Reading substitutions in a minibinder for a Panacea domain protein

The target is a Panacea domain-containing protein from Bacillales, possibly just one domain of it: MIMVDNWKGGFYMLSVYTIAKYFLARSVPDSEQAITPLKLQKLVYYAQAWHYTLFNKQLFDEEIEAWVHGPVCPPLYNYYRNYGFEVIKKPRESKEIIKLIGSNKSTKALLEFVWDLYGRHTGKELEDLTHREDPWKKARKNTGDYEHSNNVITLESMKTYYKRSLKGVK

The starting binder is a 72-residue minibinder: MRTKEEYERIIDDIFRQLTEAKRSGSSEEARKKFAELIDELEKLLDEIEEKDIEFFFKMLKRHVKLLERLSR

Predicted structure:
């Protein structure tokens, strides 16, 4: 199959907060690599989606819901809501987070892959991208364009879509 | 089992052929080269050891960026 299990069996699951803080530690405020709350949500979404697609194992336990402005992890939304639309500062524990993630080569490589693909896009550009992709669209089935939804975007819908996208099939 | 260097040469060659098939407008050849490239990436992921996982993501990133260029 497409997953390699022989060296991943001892890896523990991370919290979405650790993943988010890795991206924030990686960010460069005052540049295209700055992170707002909207952008942060999309980055953690893509991290979970690609991790599950490639390794058949979720990166974090927290669920992702299909909100109006794209995929959102609700506890992470509440954690950073006071920033509103502003750029989030690098965490005080940036060095510790980088060291923790760096101790697992596959996790670091996955997060850097996500950063390399998405890190220079604005939150709005990433929102628009997720609106065109099946995981969000299918979770929004029969929901109005501006209607709030708590519908979960399932890991299997992520895997199905992103595996297909690698084959060049829409 | 192939080495990392052998995978790189094989993938690079398929990548070059895919790009040429798209430039020439040969959709059937392009489809064949996509299938070959995906097959090699799946084999690589299946065989790769953790110490070389960065190489896998290097190859995957190139593939994704090619897909983006060709969809423009």
């Amino acid at each position: 199959m497409i997953m390699v299990d022989n060296w991943k069996g001892g890896f523990y699951m991370l919290s979405v907060y650790t993943i988010a803080k890795y991206f924030l530690a990686r960010s460069v405020p005052d540049s295209e690599q700055a992170i707002t709350p909207l952008k942060l949500q999309k980055l953690v979404y893509y991290a979970q989606a690609w991790h599950y697609t490639l390794f058949n194992k979720q990166l974090f336990d927290e669920e992702i819901e299909a909100w109006v402005h794209g995929p959102v992890c609700p506890p992470l939304y509440n954690y950073y809501r006071n920033y509103g639309f502003e750029v989030i500062k690098k965490p005080r524990e940036s060095k510790e987070i980088i060291k923790l993630i760096g101790s697992n080569k596959s996790t670091k490589a996955l997060l850097e892959f996500v950063w390399d693909l998405y890190g220079r896009h604005t939150g709005k550009e990433l929102e628009d991208l997720t609106h065109r992709e099946d995981p969000w669209k299918k979770a929004r089935k029969n929901t109005g364009d501006y209607e709030h939804s708590n519908n979960v975007i399932t890991l299997e819908s992520m895997k199905t879509y992103y595996k297909r996208s690698l084959k060049g099939v829409k | 089992m192939r080495t990392k260097e052998e995978y790189e040469r094989i993938i690079d060659d398929i990548f070059r052929q895919l790009t040429e098939a798209k430039r020439s407008g040969s959709s059937e050849e392009a489809r064949k080269k996509f299938a070959e490239l995906i097959d090699e990436l799946e084999k690589l992921l299946d065989e790769i050891e953790e110490k070389d996982i960065e190489f896998f993501f290097k190859m995957l990133k190139r593939h994704v960026k090619l897909l983006e260029r060709l969809s423009r």

The target site comprises W50, L54, F55, K105, S106, A109, L110, F113, D116, L117, S165, L166 and K167 in helices, plus loop residues G168 and V169. All structures here are predicted, and the binding outcomes are computed from them, not measured. Each step makes substitutions in the incumbent, the best binder so far, and is judged against it.

Step 1. Problem: What does L60Y, in helix 3, do? Solution: Predicted affinity is far lower. Binder L60 nestles against target L54, F113 and L166, whereas the tyrosine variant cannot be placed reliably. A larger ring with a polar hydroxyl probably fits this greasy spot poorly.

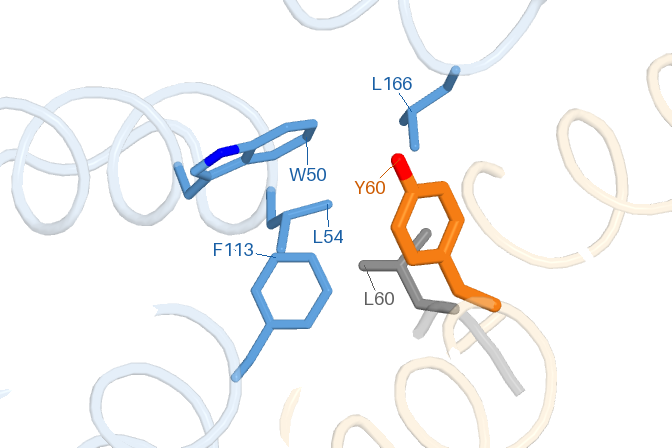
L60Y beside target W50, L54, F113 and L166, with the old side chain gray, the new one orange and target residues blue. Only one of the repeated predictions is pictured each time, with dashes for its possible hydrogen bonds; the text counts only contacts that most of the models share.

Step 2. Problem: How does E50Y/E54K, spanning helices 2 and 3, fare? Solution: It is much less likely to bind, by the model. Binder E50 rests on target W7 and binder E54 grazes target A109, but the variant's position is uncertain. Either the added bulk or the charge reversal could be responsible.

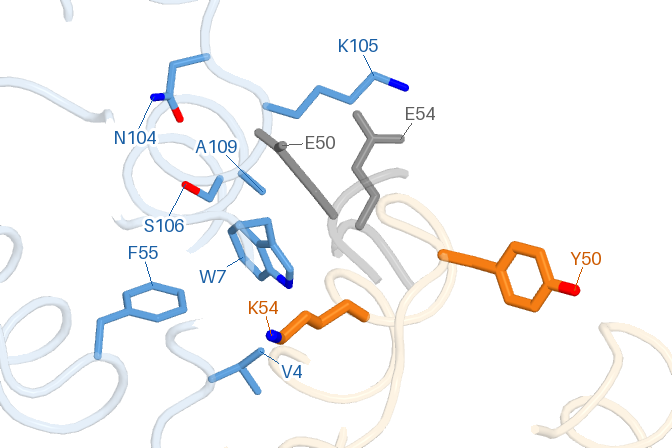
E50Y/E54K laid onto the earlier pose, near target W7, K105, S106 and A109.

Step 3. Problem: What follows from E50A, in helix 2? Solution: Predicted affinity is about the same, so the incumbent stays. Alanine gives up the contact with target W7 and only brushes target K105 and S106, suggesting that the W7 contact is dispensable.

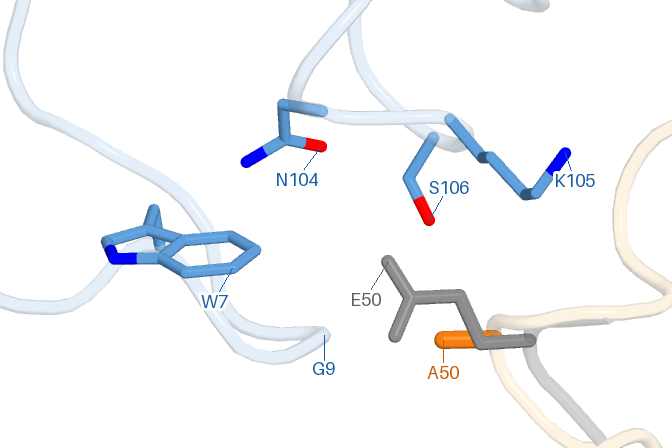
E50A near target W7, K105 and S106.

Step 4. Problem: What is the effect of E42K, in helix 2? Solution: It is predicted to impair binding severely. The glutamate has no stable partner; the lysine hydrogen-bonds to the backbone of target T53 and meets target L54, but lies near the like-charged target K159. The binder shifts, gaining contacts through its F15, L45 and E50 while its F56 and H63 lose target L54 and L166. Repulsion and displacement plausibly outweigh the gains.

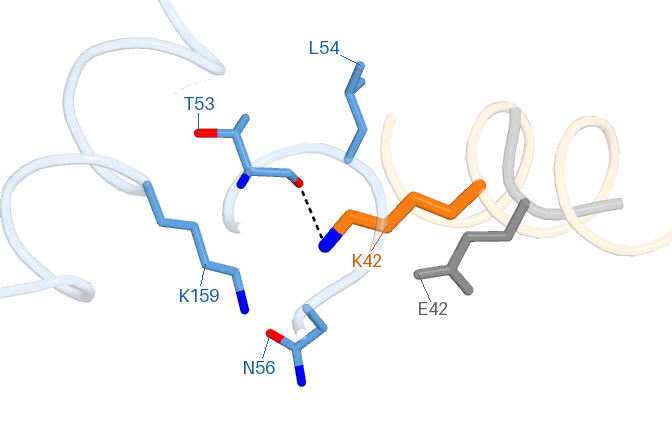
E42K with the old binder laid onto the new pose, near target T53, L54 and K159.

Step 5. Problem: How does E50Q, in helix 2, compare? Solution: This substitution is expected to reduce affinity. Glutamine still leans on target W7, and binder E42 gains a salt bridge to target K163. The contacts do not explain the decline, and since alanine is tolerated, lost charge alone cannot either.

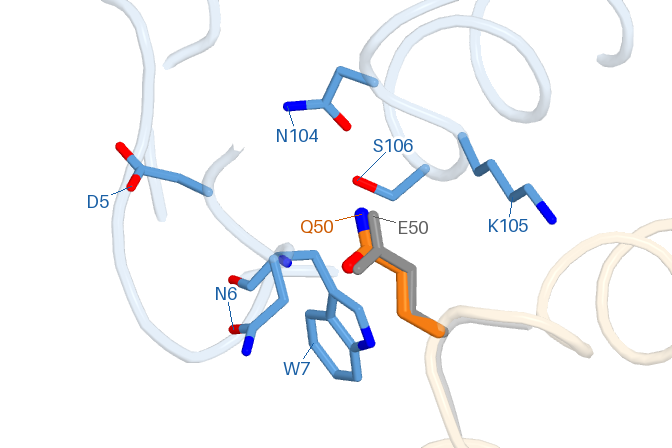
E50Q near target W7, K105 and S106.

Step 6. Problem: What does A35E, in helix 2, do? Solution: Predicted affinity is higher, and this becomes the incumbent. Neither residue holds a steady contact with the target, so the contacts leave the gain unexplained.

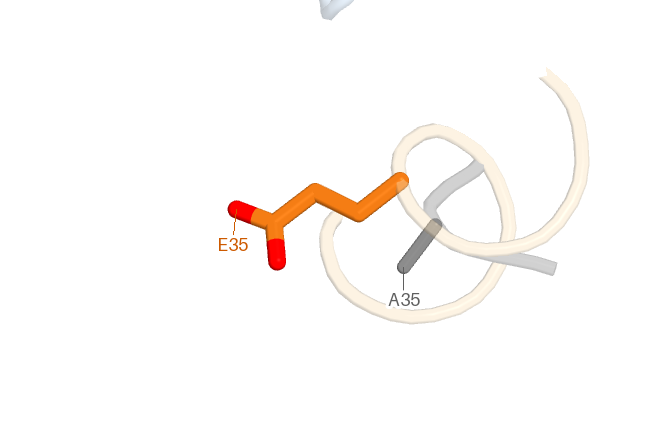
A35E, with no target residue close enough to draw.

Step 7. Problem: How does I38T/E47K, both in helix 2, fare? Solution: It is about as likely to bind, by the model, and is not kept. Threonine retains isoleucine's contacts with target L166 and K167, adding a hydrogen bond to the L166 backbone. Binder position 47, previously unengaged, now skims target K8. Binder I48 gains a backbone hydrogen bond to that lysine and binder K65 meets target L117, while binder E50 leaves target W7. Extra hydrogen bonds bring no evident net benefit.

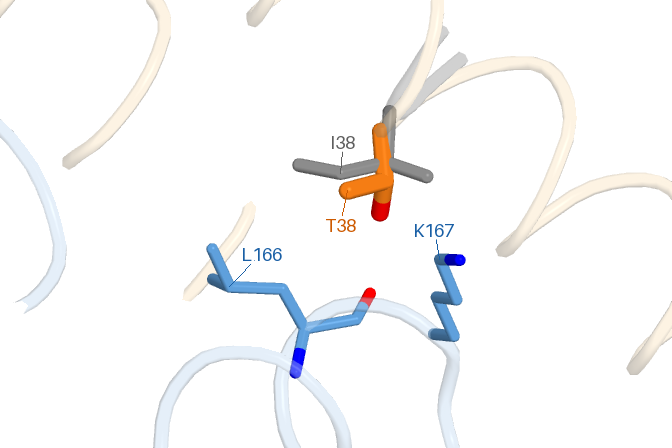
I38T beside target L166 and K167.

Step 8. Problem: What follows from E42D/V64P, in helices 2 and 3? Solution: The pair is expected to reduce affinity sharply. Binder E42 lightly touches target K163 and binder V64 lies against target L117; the variant has no dependable pose. Proline tends to break helices and is the likelier cause, though it is not tested alone.

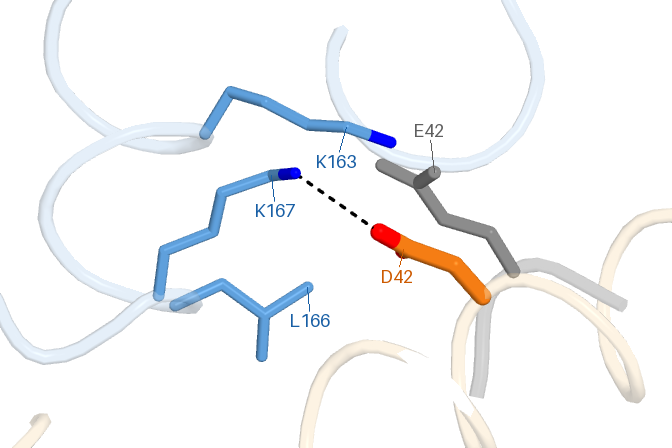
E42D near target K163, L166 and K167.

Step 9. Problem: What is the effect of I38A, in helix 2? Solution: It is predicted to improve binding and joins A35E in the incumbent. Alanine still reaches target L166 and K167, while binder D39 gains a salt bridge to K167 and binder K65 contacts target L117. Dropping the branched side chain, which both isoleucine and threonine have, may let the helix settle better.

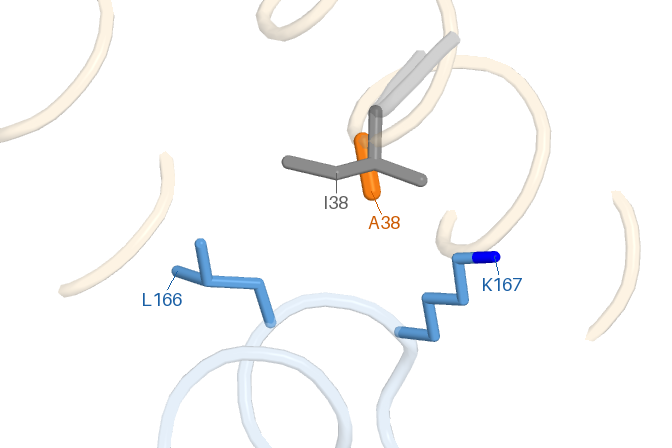
I38A beside target L166 and K167.

Step 10. Problem: How does E50F/E54K, in helices 2 and 3, compare? Solution: Predicted affinity is much lower. Binder E50 sits against target W7 and binder E54 just reaches target A109, whereas the variant has no trustworthy placement. Step 2 also pairs an aromatic ring with E54K, so the two effects remain inseparable.

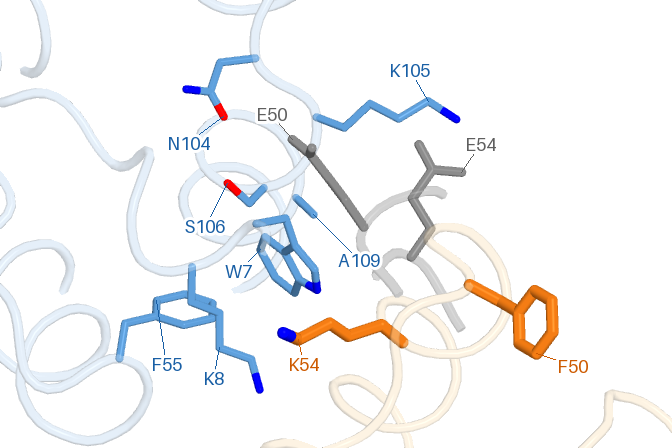
E50F/E54K laid onto the earlier pose, near target W7, K105, S106 and A109.

Step 11. Problem: What does E42L/E49M, both in helix 2, do? Solution: The variant is more likely to bind, by the model, and both substitutions are carried forward. Binder position 42 trades a salt bridge with target K163 for packing against target L166 and K167. Binder position 49 swaps a glancing contact with target W7 for equally light ones with target L54 and F55. Binder A38 loses target L166, and binder L45 loses target K8 and L54. Added nonpolar contact may compensate, but neither substitution can be credited alone.

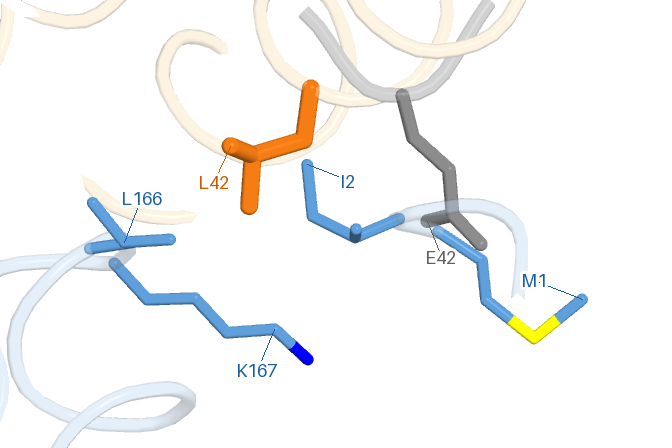
E42L with the old binder laid onto the new pose, near target L166 and K167.

Step 12. Problem: How does K51Q/R72Q, in helix 2 and the terminal loop, fare? Solution: Predicted affinity hardly moves, and the incumbent stands. Neither position steadily engages the target before or after, which probably makes these charges expendable.

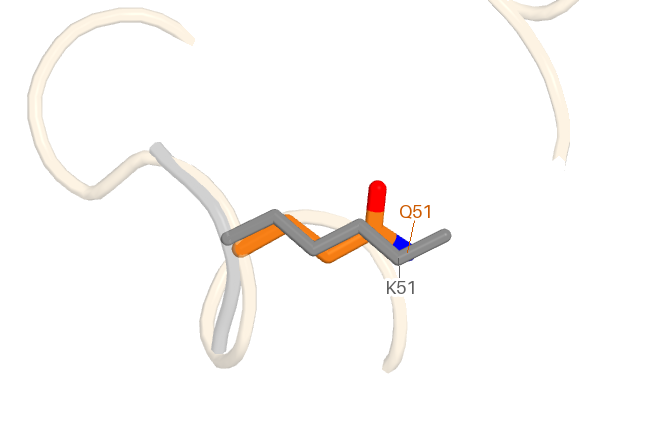
K51Q, with no target residue close enough to draw.

Step 13. Problem: What follows from F57N, in helix 3? Solution: The model makes this variant far less likely to bind. Binder F57 fills a hydrophobic patch of target L54, F55, A109, L110 and F113; with asparagine, no convincing pose emerges. A small polar amide presumably cannot replace the ring.

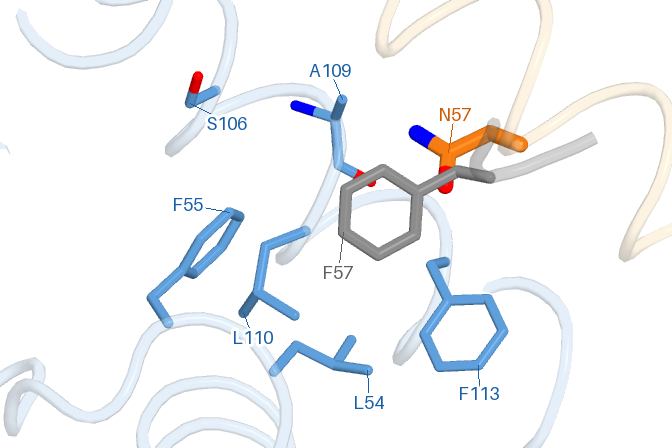
F57N laid onto the earlier pose, near target L54, F55, A109, L110 and F113.

Step 14. Problem: What is the effect of K65R, in helix 3? Solution: Affinity is expected to stay about level, so lysine remains. It lies along target L117, whereas arginine hydrogen-bonds to the backbone of target D116, apparently an even exchange.

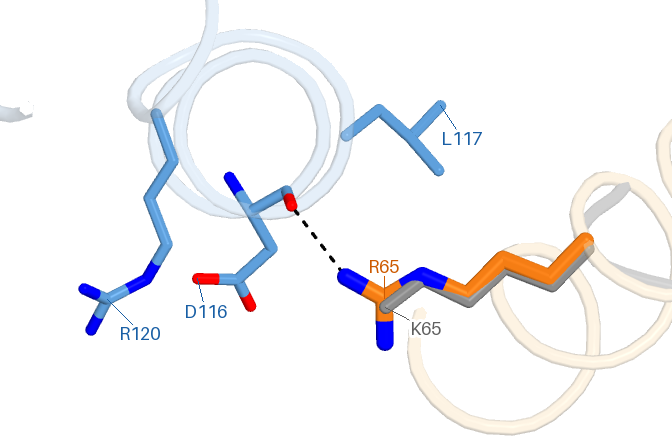
K65R near target D116, L117 and R120.

Step 15. Problem: How does L41A, in helix 2, compare? Solution: Predicted binding is essentially unchanged, and the incumbent is retained. Neither side chain has a lasting target contact. Binder L67 gains target G168, while binder D39 loses its salt bridge to target K167 and binder L60 loses target L166, at no clear overall cost.

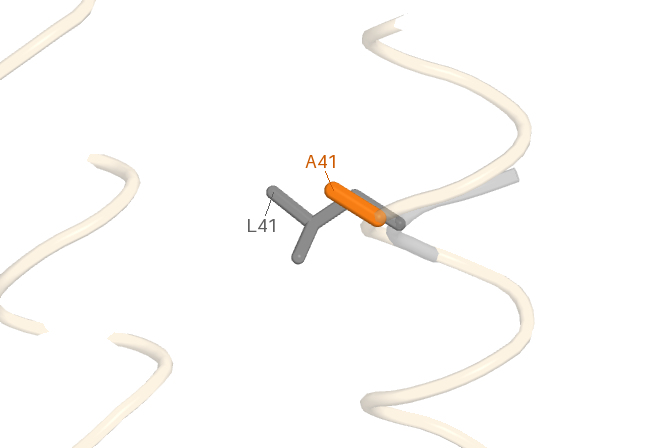
L41A, with no target residue close enough to draw.

The best design overall carries A35E/I38A/E42L/E49M: MRTKEEYERIIDDIFRQLTEAKRSGSSEEARKKFEELADELLKLLDEIMEKDIEFFFKMLKRHVKLLERLSR

Its predicted affinity is far higher than that of the start, and its interface is modelled with confidence.

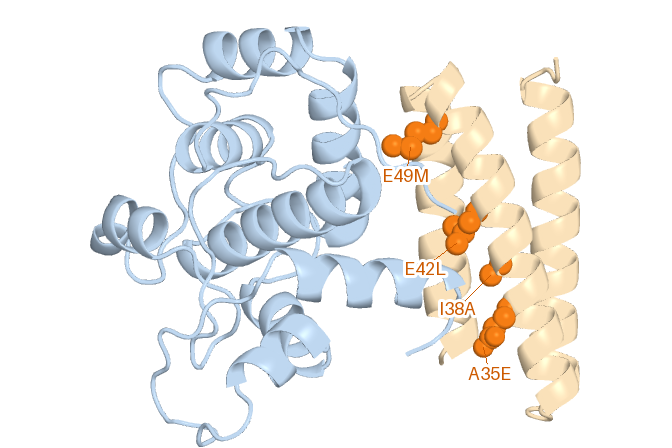
The final complex, with the target pale blue, the binder pale orange and side chains that differ from the start as orange spheres.

For this target, the predictions favor a hydrophobic face on binder helix 3: an aromatic F57 against target L54, F55, A109, L110 and F113, and an aliphatic L60 against target L54, F113 and L166. Binder I53, F56, V64 and L67 extend that face. At its edge, binder K61 pairs with target D116, binder H63 hydrogen-bonds to the target L166 backbone, and binder position 65 accepts lysine or arginine.

On binder helix 2, the predictions favor a small residue at 38 and leucine at 42, tested together with methionine at 49. Binder A38 and L42 lie against target K167, with L42 also covering L166. Glutamate is preferred to alanine at binder position 35 and touches target V169 in the final model.

The predictions argue against asparagine at binder position 57, tyrosine at 60, lysine at 42 and glutamine at 50. They also disfavor an aromatic residue at 50 combined with E54K, and V64P combined with E42D.